# Designing a minibinder against a Marinomonas fucose binding protein

The target is the fucose binding protein from Marinomonas.

Target sequence: MLYNIPSLITPELLYAMRAMGHGDELLITDANFPATSHGQECIRLSGVNSSEALAAILTLLPIDTFVDNPFITMEVVDQPDITPPTVQHFAQIIKEETAFRSSPVGLERFEFYERAKKAFVIIQTSDIRPYANIIIKKGVINHAN

Starting binder sequence: NPDGRGRLSPERKARLAELWEAWARKFDIDIDEKNFAYWVEVYANYLEYGEAYIRELERELAR

All structures and changes in binding described here are computed, not measured.

1. Carrying W20I+F27Q, the complex appears far less stable in prediction than that of the starting design. In the binder's first helix, W20 rests on target P85 and F27 on target Q92. The variant cannot be placed reliably, so its contacts are unknown, but losing both aromatic rings plausibly removes useful packing surface. The starting design stays.

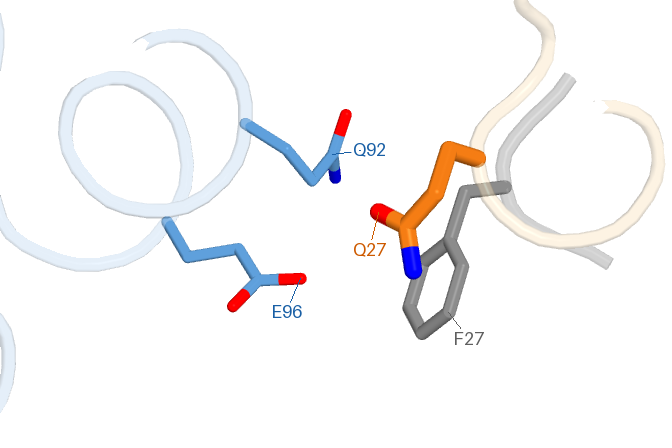
F27Q is overlaid on the earlier pose near target Q92 and E96, with the old side chain gray, the new one orange and target residues blue. Each close-up shows one of several predicted models, with close polar atoms joined by dashes; the description keeps to bonds found in a majority of the models.

2. If the binder is given N35T+W39M, it is predicted to bind far worse. Binder N35 and W39 both hydrogen-bond to the backbone of target T83, and W39 also lies against target V76, I82 through P85, and Y131. No dependable pose emerges, perhaps because methionine lacks tryptophan's broad ring and hydrogen-bond donor, while threonine has less reach than asparagine. Neither is kept.

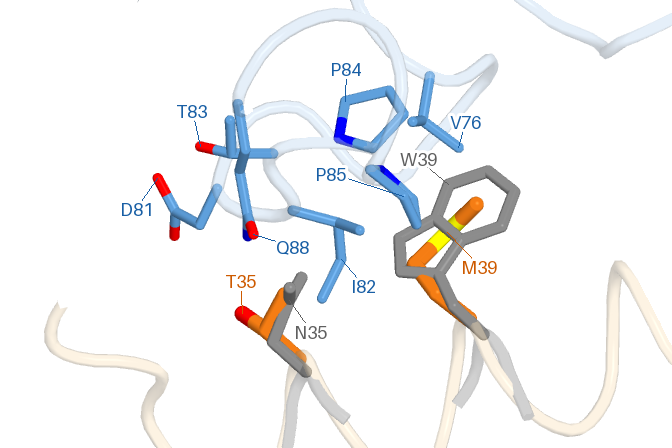
N35T+W39M is shown with target V76, I82, T83, P84 and P85.

3. Against the target, F27R+I29F makes for a much worse predicted binder. Originally, binder F27 leans on target Q92, which I29 in the binder's loop only grazes. Added charge at one site or added bulk at the other may be responsible, but the modelled complex is too uncertain to tell. The pair is dropped.

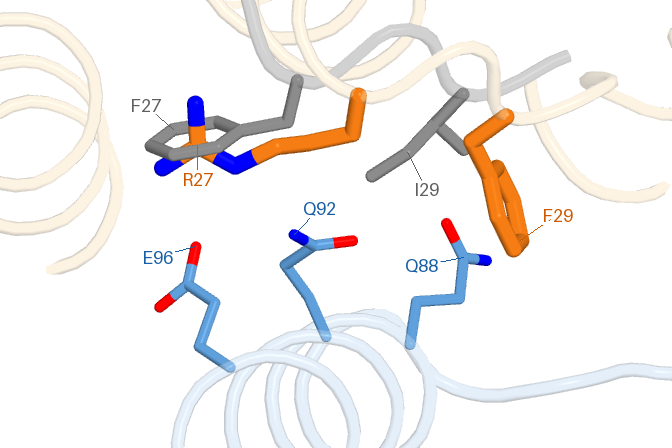
F27R+I29F is shown beside target Q88, Q92 and E96.

4. The computed affinity of the W23S+Y43E variant is far lower than that of the starting design. Binder W23 covers target Q88 and H89, while binder Y43 meets target P85 and P130. The new contacts are unresolved, though a small serine and a charged glutamate seem poor substitutes for flat faces lying against histidine and proline rings. Both are discarded.

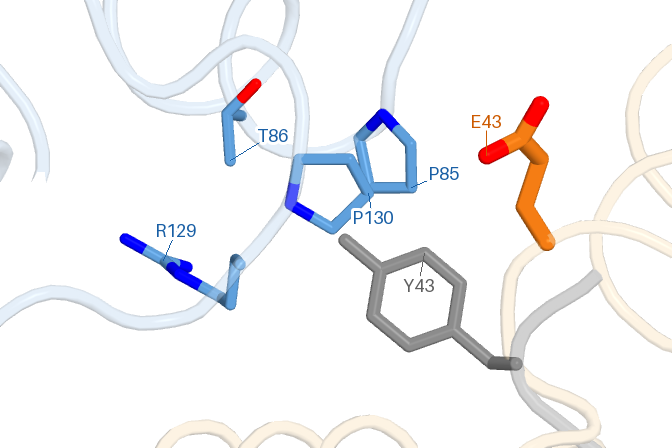
Y43E is overlaid on the earlier pose near target P85, T86, R129 and P130.

5. Predicted affinity falls sharply following Y38H+R59T, so the starting design again stands. Binder Y38 hydrogen-bonds to target Q79 and touches I82, and binder R59 forms a salt bridge with target E52. The shorter replacements may not span these gaps, and threonine has no charge, but there is no trustworthy pose to confirm either explanation.

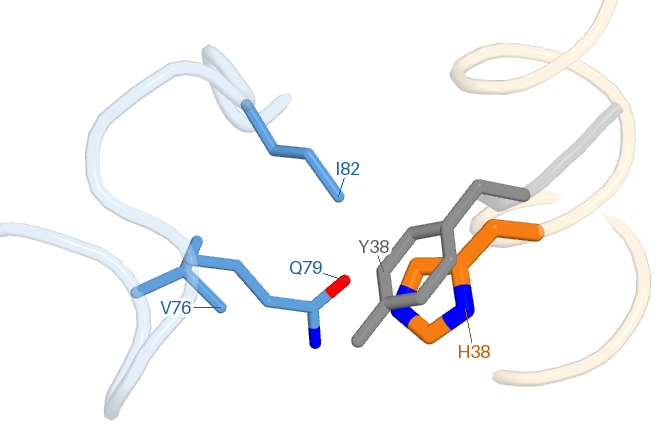
Y38H is shown with target V76, Q79 and I82.

6. With A24Y+I29L, the modelled complex appears more stable than the starting one. Binder A24 has no lasting contact, whereas Y24 reaches target P85 and hydrogen-bonds to Q88. Binder L29 settles against target Q88, H89 and Q92, where isoleucine only brushes Q92. The pose also shifts: the backbone of binder D30 bonds to target Q88, binder W23 trades target Q88 for P85, and binder F27 moves from target Q92 to H89. Fuller coverage of this target helix probably helps, although neither replacement can be credited alone. This becomes the best design so far.

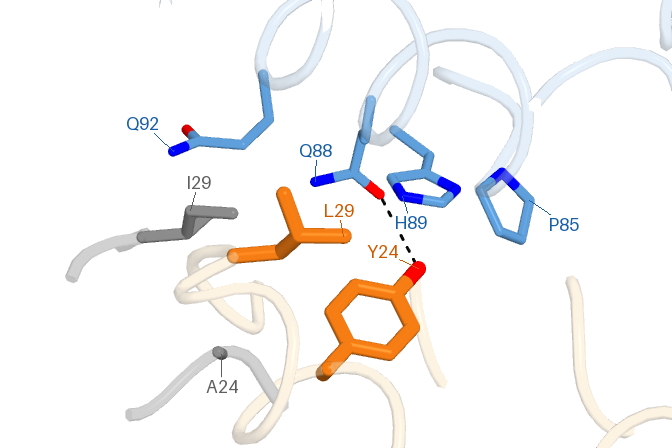
A24Y+I29L is shown with target P85, Q88, H89 and Q92.

7. Given L29F+W39E, the binder is expected to bind far worse than the best design so far. Binder L29 fits along target Q88, H89 and Q92, and W39 occupies the largely nonpolar target patch around V76, P84, P130 and Y131. The variant has no clear placement. Burying glutamate there would probably be costly, and phenylalanine may crowd the leucine site. Neither is adopted.

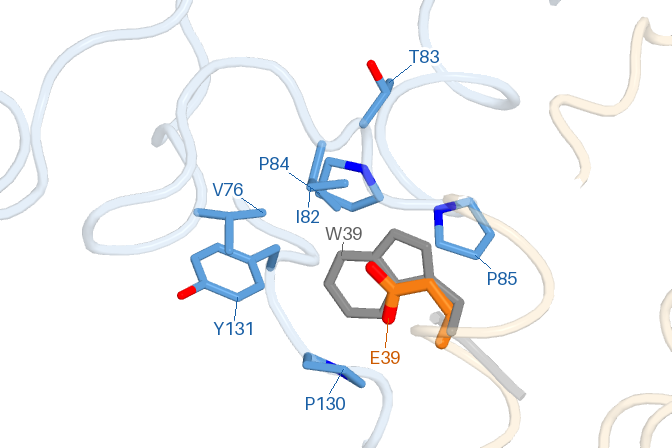
W39E is overlaid on the earlier pose among target V76, I82, P84, P130 and Y131.

8. E56Q+R63K makes for a far worse binder in the prediction and is set aside. Binder E56 and its replacement both merely skim the target near N49, and binder K63 keeps the salt bridge that R63 makes with target E52. Elsewhere, binder Y24 loses target P85, L29 loses target Q88, and Y53 loses a hydrogen bond to the target I128 backbone. Contacts at the replaced sites do not explain so large a drop.

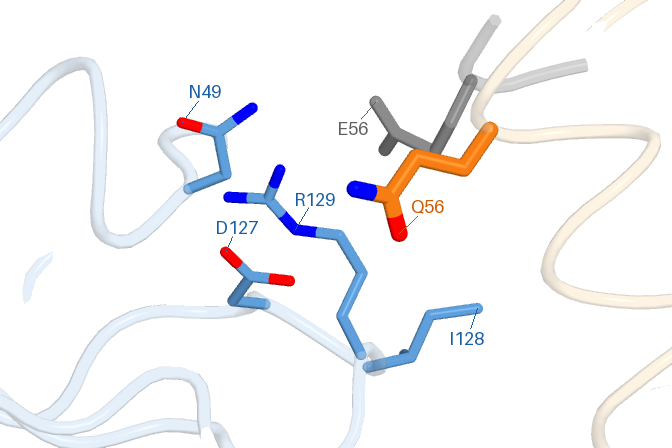
E56Q is shown near target N49, D127, I128 and R129.

9. The F27K+E60R variant's predicted affinity is much lower than that of the best design so far, which is retained. Binder F27 lies on target H89, and binder E60 hydrogen-bonds to target N49. Without a reliable pose, one can only infer that losing the ring, or placing positive charge near target R129, is unfavorable.

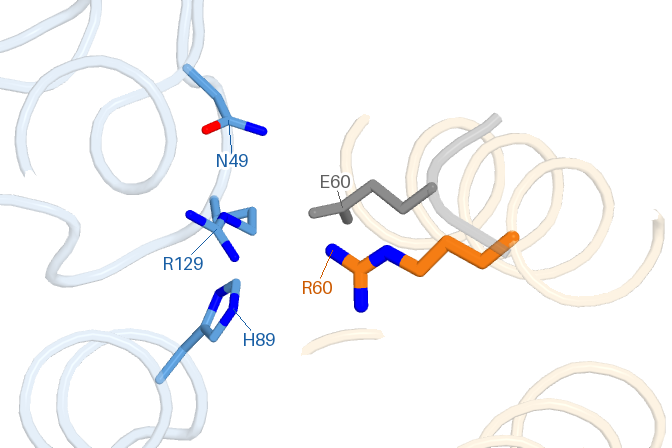
E60R is shown with target N49, H89 and R129.

10. Following W20F+V42W, computed affinity increases over the best design so far. Binder F20 preserves tryptophan's contact with target P85, so a smaller ring seems sufficient. Binder W42 presses on target P130, which valine scarcely reaches. Aromatic faces pair well with proline, which may explain a gain despite some lost contacts at binder Y24, Y43 and Y53. The two replacements are not tested separately, and both carry forward.

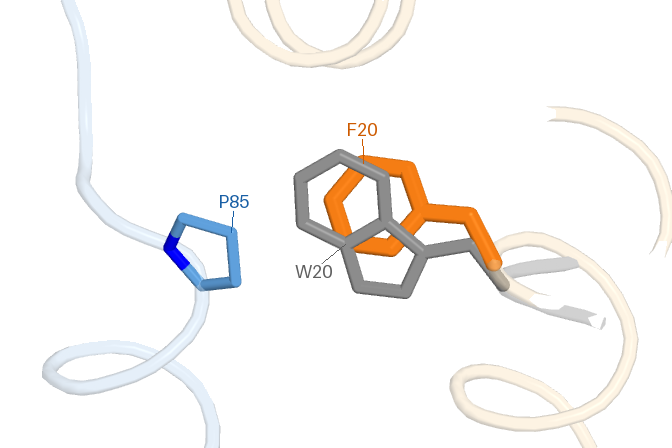
W20F is shown beside target P85.

11. Carrying W23Y+Y38P, the predicted complex appears far less stable than that of the best design so far. Binder W23 spans target P85 and H89, and binder Y38 rests on target I82. The variant's position is uncertain. Tyrosine offers less surface than tryptophan, and proline may distort the binder's second helix. Both are left behind.

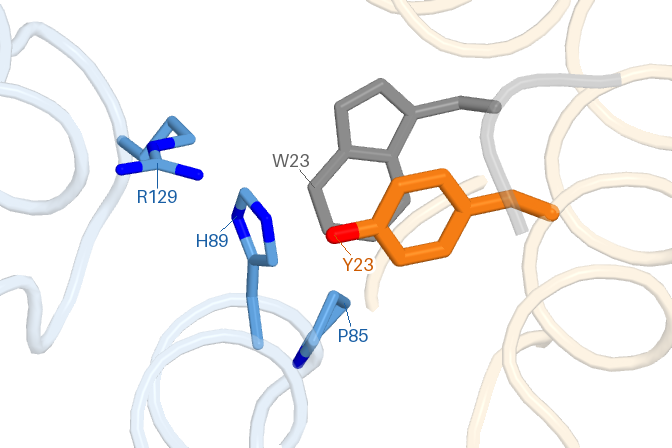
W23Y is shown with target P85, H89 and R129.

12. If the binder receives N35W+Y53F, it is expected to bind far worse. Binder N35 hydrogen-bonds to target Q88 and the T83 backbone, while binder Y53 lies against target R129. No convincing pose results. Bulky tryptophan probably cannot reproduce the small amide's bonds, although the missing hydroxyl at binder position 53 may also matter. The best design so far is unchanged.

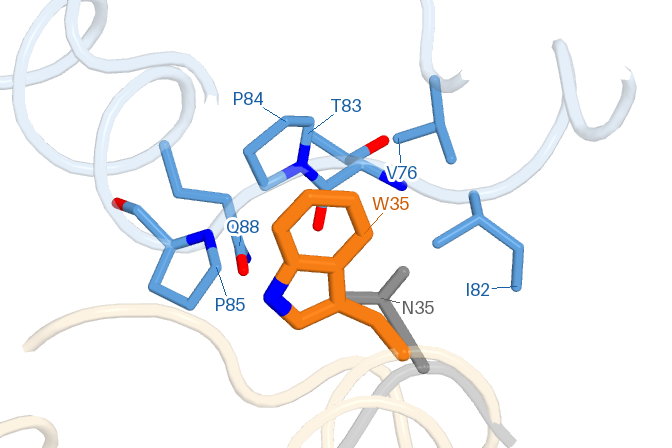
N35W is overlaid on the earlier pose near target I82, T83, P84, P85 and Q88.

13. Against the target, F27H+W39Y makes for a far weaker modelled binder and is not kept. Binder H27 stays on target H89 and even adds a hydrogen bond to it. Binder Y39 retains target I82, P84, P85 and P130, but gives up V76, Y131 and T83, including the backbone hydrogen bond. Binder N35 also loses its bond to target Q88. Incomplete filling of the tryptophan site is a plausible cause, though histidine may contribute.

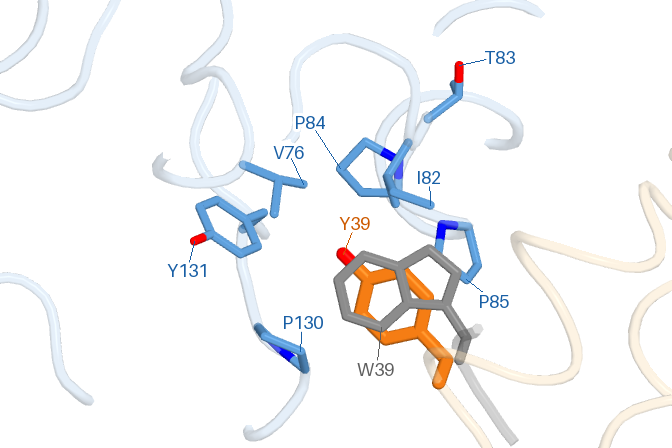
W39Y is shown among target V76, T83, P84, P130 and Y131.

14. The Y24T+Y49I variant's predicted affinity is about the same as that of the best design so far. Binder Y24 hydrogen-bonds to target Q88, and binder Y49 bonds to the target I128 backbone and touches P130. Neither replacement holds a steady contact. New packing by binder I31 on target P85 and Q88, and by binder K34 on target I82, may compensate. The tyrosines stay, but evidently a hydrogen bond in a model need not be essential.

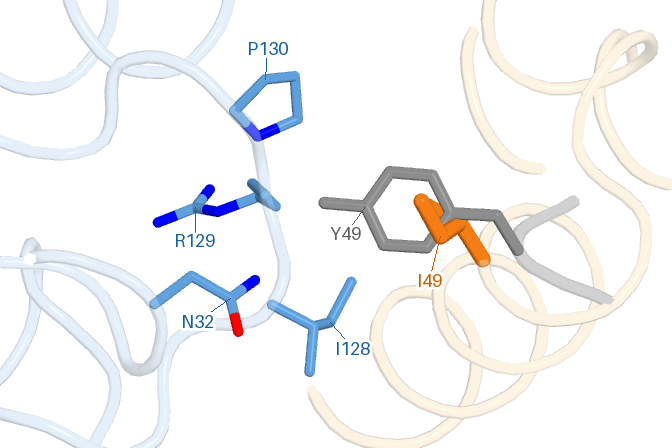
Y49I is shown with target N32, I128, R129 and P130.

15. Predicted affinity rises following F27Y+L47P, with the best design so far as reference. Binder Y27 lies on target H89 just as phenylalanine does, and position 47, in the binder's third helix, has no steady target contact before or after. The contacts therefore leave the gain unexplained. Both replacements carry forward.

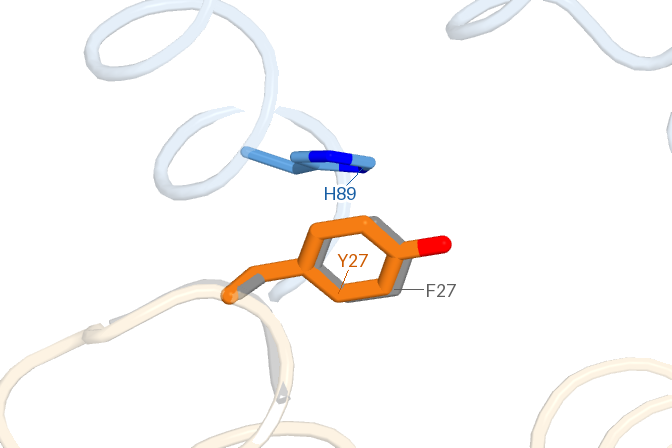
F27Y is shown beside target H89.

16. With Y38N+A52V, the modelled complex appears less stable than that of the best design so far. Binder V52 meets target I128 more fully than alanine does. However, binder N38 only grazes target I82, whereas tyrosine covers it and Q79, and binder N35 and W39 lose packing on target T83. These losses seem to outweigh the gain, and the pair is dropped.

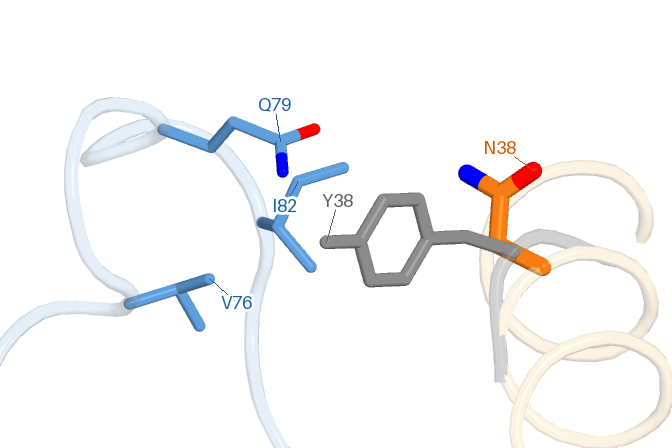
Y38N is shown with target V76, Q79 and I82.

The best design overall is variant 15, which carries W20F+A24Y+F27Y+I29L+V42W+L47P and is predicted to bind far better than the start, with a confidently modelled interface.

Final binder sequence: NPDGRGRLSPERKARLAELFEAWYRKYDLDIDEKNFAYWVEWYANYPEYGEAYIRELERELAR

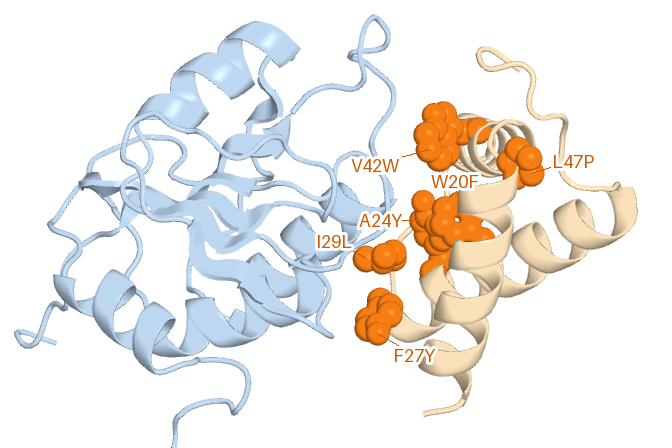
The final complex is shown with the target pale blue, the binder pale orange and side chains that differ from the start as orange spheres.

The predictions favor a binder that lays aromatic rings over the target's prolines and H89, although paired replacements make each positional preference an inference. In the binder's second helix, they favor tryptophan at 39, combining broad packing with a hydrogen bond to the target T83 backbone. Around it they favor a small amide at 35, tyrosine at 38 against target Q79 and I82, and aromatic rings at 42 and 43 on target P130. Along the target helix from P85 to Q92, they favor an aromatic ring at binder position 20, tryptophan at 23, tyrosine or phenylalanine at 27 and leucine at 29.

Binder positions 24 and 49 appear more tolerant, while E56 and R63, the latter paired with target E52, seem best left alone. The predictions argue against smaller side chains at binder positions 23, 38 and 39, charged or strongly polar ones at 27 and 43, and bulky rings at 29 and 35.